# Designing a minibinder for a peroxiredoxin

The target is a thioredoxin-dependent peroxiredoxin from the Terrabacteria group, one of a family of enzymes that reduce peroxides.

Target sequence: MASTPDLGVPAPDFTLPGIVLSGTEVERRDFTLSAHRGKPIVLAFYPGDDTPVCTKQMCAYNNELEKFADIGAEVWGISPQDLDSHEKFAQRHGLQQPLLADPAKTVIQQYGVGLKALGLKRSVFLVDAEGVLRWKHVATLGLKFQSVDTLTAQIAALA

The starting binder has 64 residues in three helices.

Starting sequence: DEEEEEVEEIERELMEEVEEAAEQGNKEEIRDIIKEFEFMIEVYGSPKNAERFNELLERMKAKL

Computed backbone of the complex, before any changes:
């Protein structure tokens, strides 16, 4: 049974397929954590596409993507649903952050946020520009998600 | 066992959130929580916990 990664050590590397919505067009490509050094990345693990809490979370982050960009950061959503599901979710709500698919829950288990009884824990991991895990929030269900203000404050604290 | 501890924690957190929303008169939040939990049961749940999760759903709905 994996625990969550420790702060101050390299975040576990991974490659997952994902989608990015640009205007009305969807691009599918691979996302490798270690290929994105040079900027902080928020990894947001969420249970499912188009559910009320996950929709509120992803929309809140999407509405403030310029704020993340202003401080040099990216936000990646990660869930077990496949790329077809992510594409529909992004198109339905205009979500422009990358949505990565982990259908085998391999990365979810690697980050120690799996639930045997009910899939996964809603969680957020902040990885700095050097690939080091600097902050995390892991809930059991996470019916309340971490706000943009909380995330941007944690990113600012890296400086 | 560890899965049993997970289910107990899930039950505790769900009812705490639902009861808090009910105290605030926030029925829309209760509906959102129920819908989220229904999704998680359908997609991730196992027959082992089905009766307990269904009973929990009934308790949450009773707060509407």
């Amino acid at each position: 049974m994996a625990s969550t990664p420790d702060l101050g050590v390299p975040a576990p590397d991974f490659t997952l397929p994902g989608i990015v919505l640009s205007g009305t067009e969807v691009e599918r490509r691979d996302f490798t954590l270690s290929a994105h050094r040079g900027k902080p990345i928020v990894l947001a693990f969420y249970p499912g596409d188009d559910t009320p809490v996950c929709t509120k979370q992803m929309c809140a982050y999407n509405n403030e993507l310029e704020k993340f960009a202003d401080i040099g950061a990216e936000v990646w959503g990660i869930s077990p649903q496949d790329l077809d599901s992510h594409e529909k979710f992004a198109q339905r709500h205009g979500l422009q952050q990358p949505l990565l698919a982990d259908p085998a829950k391999t990365v979810i288990q690697q980050y120690g946020v799996g639930l045997k009884a009910l899939g996964l824990k809603r969680s957020v991991f902040l990885v700095d520009a050097e690939g080091v895990l600097r902050w995390k929030h892991v809930a059991t269900l996470g019916l309340k998600f971490q706000s943009v203000d909380t995330l941007t404050a944690q990113i600012a604290a890296l400086a | 066992d560890e899965e049993e501890e997970e289910v107990e924690e899930i039950e505790r957190e769900l009812m705490e959130e639902v009861e808090e929303a009910a105290e605030q008169g926030n029925k829309e939040e209760i509906r959102d929580i129920i819908k989220e939990f229904e999704f998680m049961i359908e997609v991730y749940g196992s027959p082992k916990n089905a009766e307990r999760f269904n009973e929990l759903l009934e308790r949450m709905k009773a707060k509407l």

The target site comprises a loop and helix running from P47 to K56, nearby P80 and Q81, and the leucine-bearing stretches G114–R122 and T140–K144. All structures and binding outcomes here come from computer models, not measurements. Each design mutates the best binder so far, called the incumbent, and is compared with it.

## E17Q/E20Q

Binder E17 and E20 both form salt bridges with target K144, and E17 also touches L143. Neutralizing them is predicted to be tolerated. Q17 rests against L143 and K144, while Q20 only grazes the lysine, suggesting that these charge pairs contribute little. The starting design remains the incumbent.

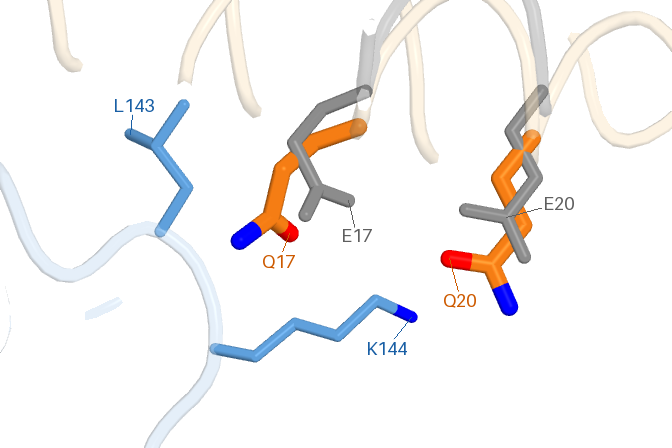
E17Q/E20Q near target L143 and K144, with old side chains gray, new ones orange and target residues blue. In every panel, a dashed line is a polar contact in that particular model; the text goes by what most predictions agree on, which may be fewer bonds.

## E17D/F37L

This design shortens binder E17, the partner of target K144, and F37, which lies against target L118. Predicted binding is essentially unchanged, and the incumbent stays. D17 trades the salt bridge for a hydrogen bond to the L143 backbone, and L37 only brushes L118 and L141. Neither original side chain appears essential.

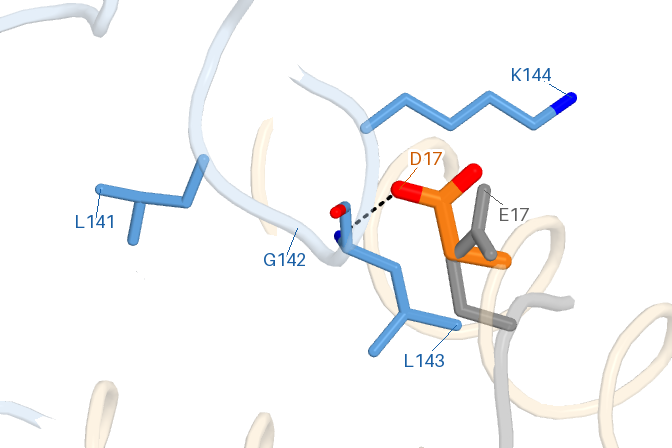
E17D beside target L141, G142, L143 and K144.

## D32W/E36V

Binder D32 touches target P52 and pairs with K56. Binder E36 hydrogen-bonds to target T51 and the V53 backbone and pairs with R122. The mutations are expected to reduce affinity sharply and are discarded. W32 and V36 both contact V53, but those hydrogen bonds and salt bridges disappear. Nonpolar contact probably cannot replace polar recognition here.

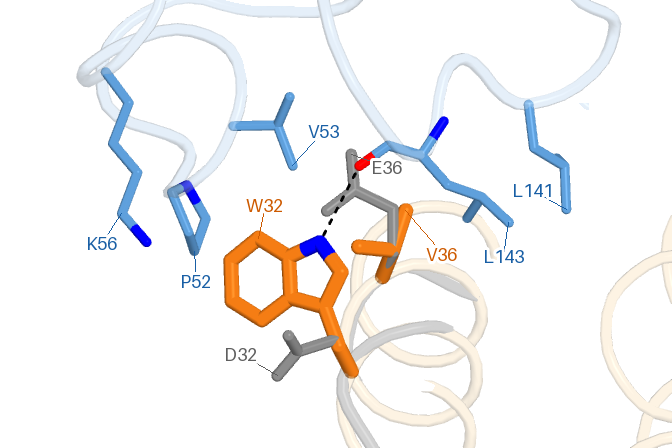
D32W/E36V near target P52, V53, K56 and L143, with the old binder laid onto the new pose.

## E2L/M40S

Binder E2 touches target M1 and pairs with K116, while M40 reaches P47, L118 and L141. The design is predicted to impair binding and is set aside. L2 contacts only K116, and S40 only L118. Serine likely leaves a hydrophobic patch underfilled, although the lost salt bridge may also matter.

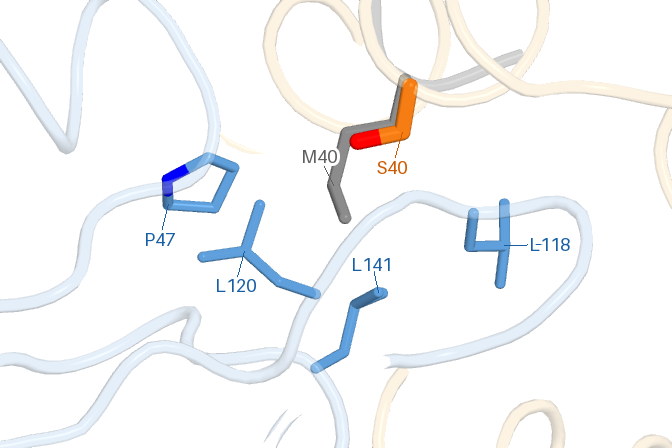
M40S among target P47, L118, L120 and L141.

## E13D/Y44L

Binder E13 hydrogen-bonds to target T140 and the L141 backbone. Binder Y44 lies among target P80 and L118–L120, bonding to Q81 and the P47 backbone. This pair is predicted to be damaging, so the incumbent stands. D13 keeps T140 but misses L141, and L44 loses the tyrosine's hydrogen bonds along with L118 and L120. Shorter reach at either position could explain the decline.

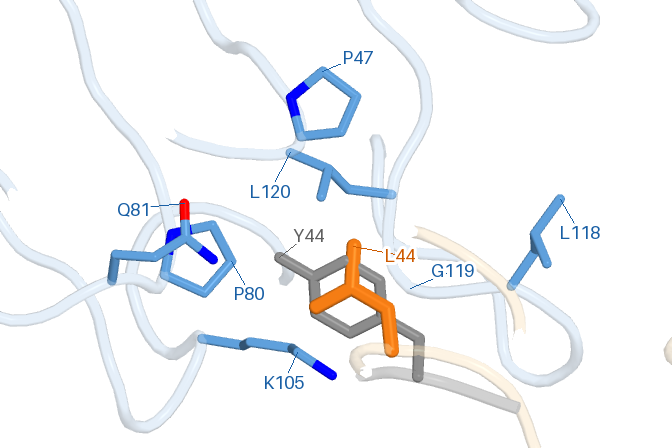
Y44L amid target P47, P80, Q81 and L118–L120.

## E6Q/E36Q

Binder E6 hydrogen-bonds to the backbone of target K116 and A117, while E36 engages T51, V53 and R122. Converting both to amides is predicted to improve binding, and this design becomes the incumbent.

Q6 retains the K116 bond. Q36 gives up the R122 salt bridge but keeps its hydrogen bonds and adds one to the C54 backbone, while binder E13 now reaches the L143 backbone. Glutamine can both donate and accept hydrogen bonds and costs less to bury than glutamate, which may help at either position.

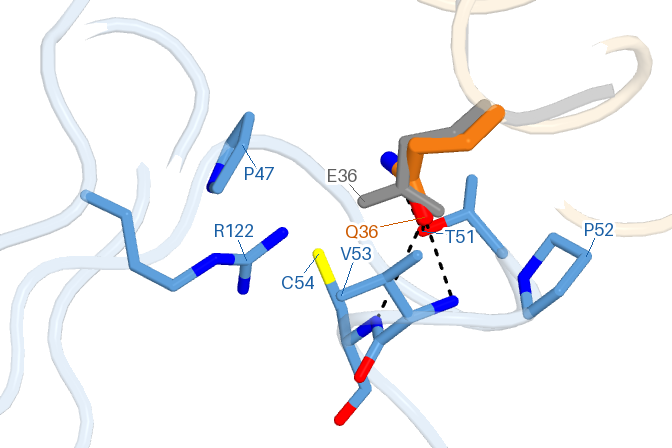
E36Q beside target T51, P52, V53, C54 and R122.

## E3K/Y44E

Binder E3 rests against target K116 and A117, and Y44 occupies the pocket around P47, P80 and L118–L120. The mutations are predicted to be severely damaging and are dropped. The model cannot place this binder reliably, so its contacts are unknown. Plausibly, K3 repels K116, or the largely nonpolar pocket disfavors a charge.

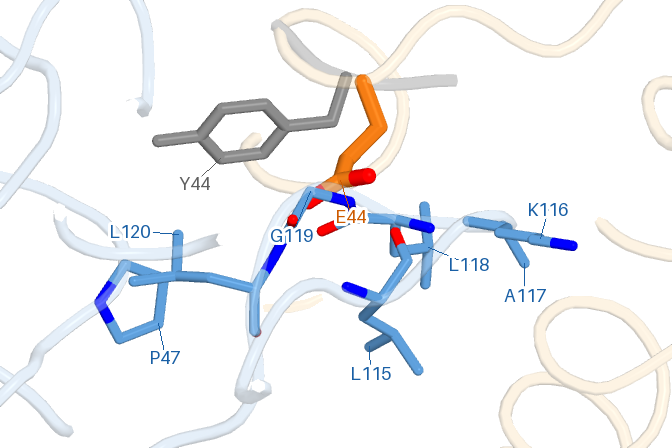
Y44E near target P47 and L115–L120, with the variant laid onto the earlier design's pose.

## E3M/L14Y

Binder E3 borders target K116 and A117, and L14 touches L141. A large loss of affinity is expected, and the incumbent holds. M3 keeps the same neighbors and Y14 adds L143, but binder E13 loses its bonds to the G142 and L143 backbone. The bulky ring may displace E13, or removing an acid near K116 may be costly.

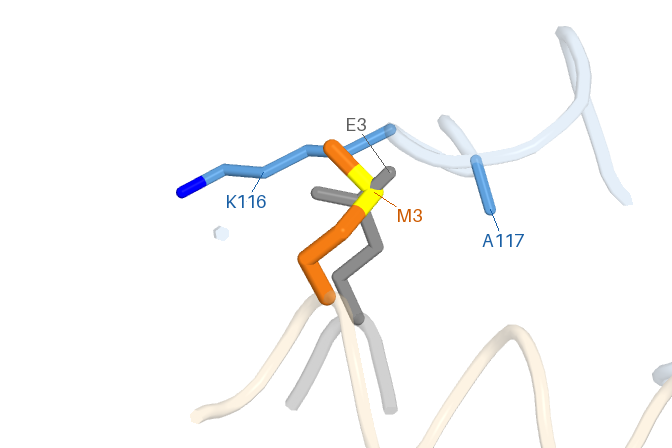
E3M next to target K116 and A117.

## F39W/F53Y

Binder F39 covers target G48 and T51, and binder F53 meets L118. These aromatic exchanges are predicted to be advantageous, giving a new incumbent that also carries E6Q/E36Q.

W39 extends to target P47 and Q81, while Y53 keeps L118 and hydrogen-bonds to the A117 backbone. Both appear to build on existing contacts, one with a broader ring and the other with a hydroxyl, though their contributions cannot be separated.

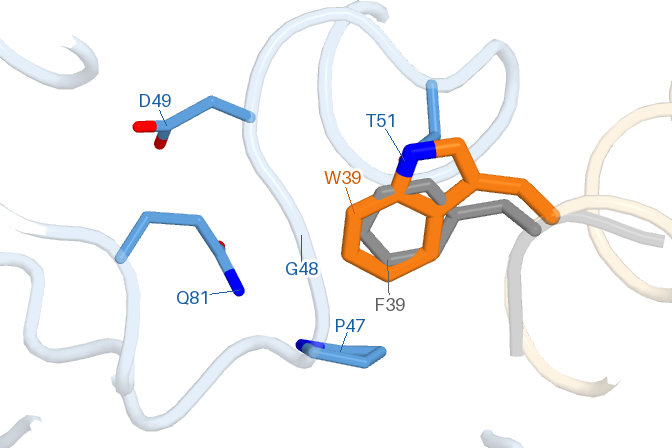
F39W against target P47, G48, D49, T51 and Q81.

## E13L/L14V

Binder E13 hydrogen-bonds along the backbone of target L141, G142 and L143, while L14 touches L141. The design is predicted to impair binding greatly and is not kept. V14 still meets L141, but L13 merely rests on T140. Leucine cannot accept hydrogen bonds from the loop's amides, which is the likeliest cause.

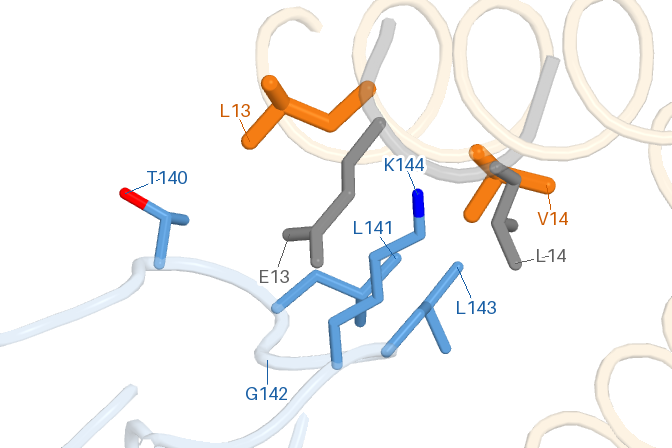
E13L/L14V beside the target stretch T140–K144.

## I33Y/L57I

Binder I33 contacts target L143, whereas L57 has no lasting target contact. The pair is expected to reduce affinity, leaving the incumbent in place. Y33 still meets L143 and I57 stays off the interface. However, binder E13 loses contact with L143, and the binder's E9 and E29 lose their links to target T140 and K56, hinting at a shifted fit.

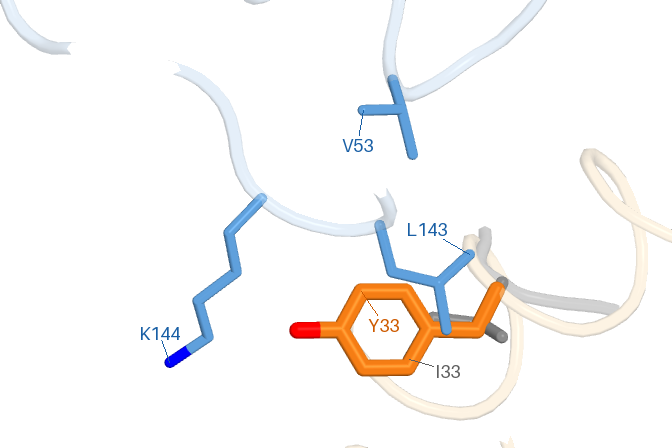
I33Y near target V53, L143 and K144.

## I33Y/S46L

The mutation of binder I33, beside target L143, now accompanies one at S46, a loop residue without steady target contact. Binding is predicted to suffer, and neither is retained. Y33 reaches V53 as well as L143, and L46 skims K116. The same E9, E13 and E29 contacts vanish, pointing toward the shared tyrosine.

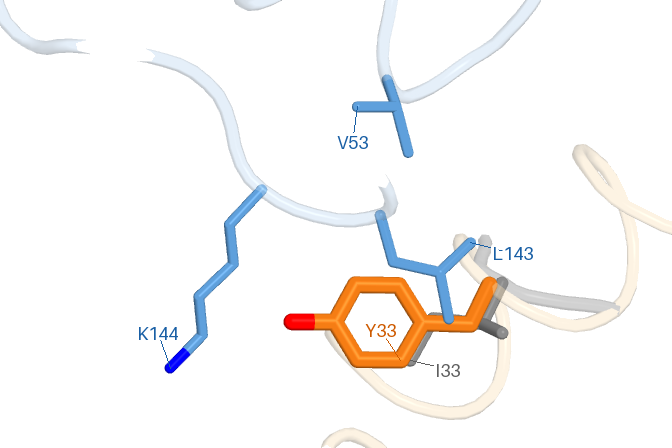
I33Y with target V53, L143 and K144.

## E8T/I33Y

Binder E8 lies off the interface, while I33 adjoins target L143. Mutating them is predicted to be damaging, and the incumbent continues. T8 makes no lasting contact, Y33 touches V53 and L143, and binder E13 slips from L143 toward T140. Since I33Y fares poorly with each different partner, its ring probably crowds this loop.

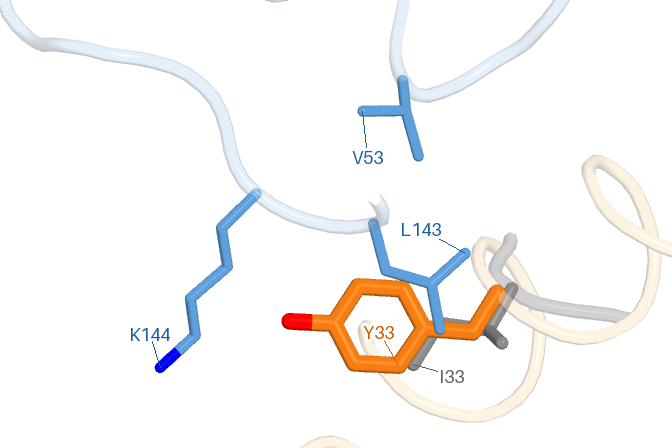
I33Y alongside target V53, L143 and K144.

## L14G/S46L

Binder L14 leans on target L141, and S46 has no regular partner. This design is expected to reduce affinity and is passed over. G14 hardly reaches L141 or L143, L46 grazes K116 and A117, and binder E13 loses its G142 bond. Glycine removes nonpolar surface and tends to destabilize helices, making it the likelier cause.

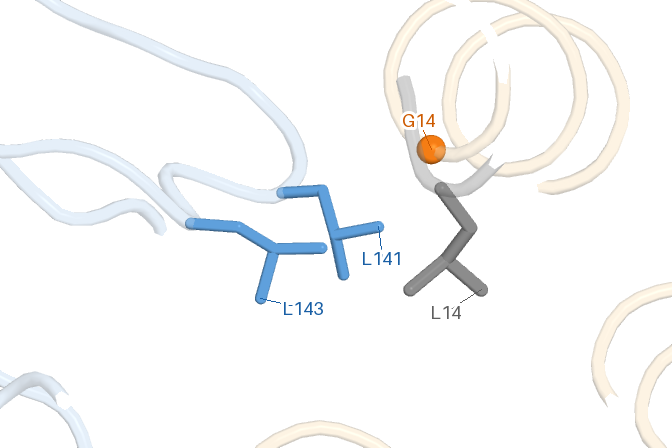
L14G opposite target L141 and L143.

## I41V/S46L

Binder I41 only brushes target L118, and S46 makes no steady contact. The mutations are predicted to be tolerated, without displacing the incumbent. V41 and L46 both remain marginal to the interface. This suggests that S46L contributed little to the earlier declines.

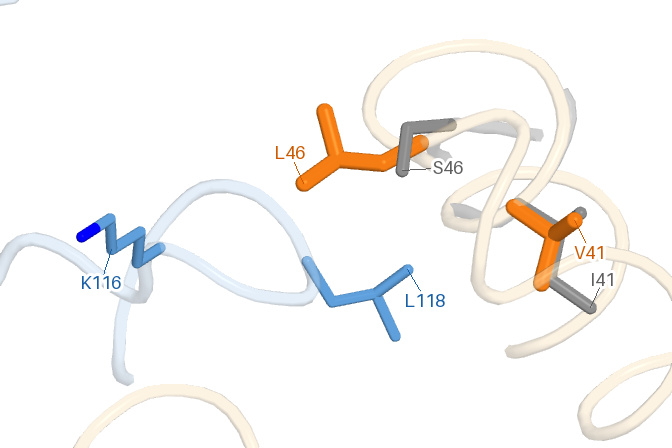
I41V/S46L near target K116 and L118.

## E3K/Y44R

Binder E3 adjoins target K116 and A117, while the pocket around Y44 now includes target K105. The design is predicted to impair binding severely and is rejected. No dependable binding arrangement emerges. Positive charges near target lysines may be unfavorable, but E3K accompanies both charged replacements of Y44, so their effects remain entangled.

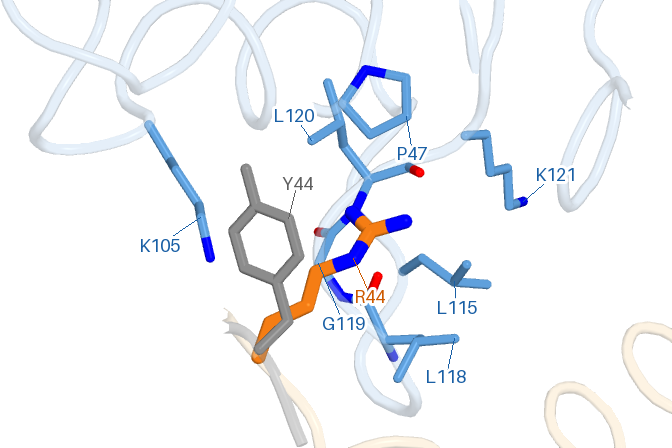
Y44R near target P47, K105 and L118–K121, with the variant laid onto the earlier design's pose.

## The resulting binder

The best design carries E6Q/E36Q/F39W/F53Y. It is predicted to bind far better than the starting design, and its interface is modeled with confidence.

Final sequence: DEEEEQVEEIERELMEEVEEAAEQGNKEEIRDIIKQFEWMIEVYGSPKNAERYNELLERMKAKL

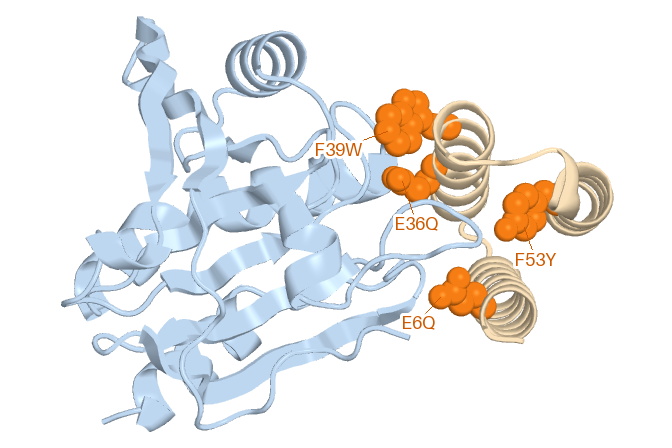
The final complex, with the target pale blue, the binder pale orange and side chains that differ from the start as orange spheres.

## What this target wants

The predictions favor a nonpolar center bordered by hydrogen bonds to the target's backbone. Binder I10, L14, I33 and M40 cover target L118, L141 and L143, and Y44 fills the pocket between P47, P80 and L120. Around them, the favored design has glutamate at position 13 for the L141–L143 backbone, glutamine at 6 for K116 and A117, and glutamine at 36 for T51–C54. Tryptophan at 39 broadens coverage, and tyrosine at 53 bonds to target A117.

Binder positions 17, 20, 37, 41 and 46 appear more forgiving. The predictions argue against tyrosine at 33, resizing L14, shrinking M40, replacing E3, E13 or Y44, and making 32 and 36 nonpolar together. Because every design changes two residues, these preferences for individual positions remain inferences.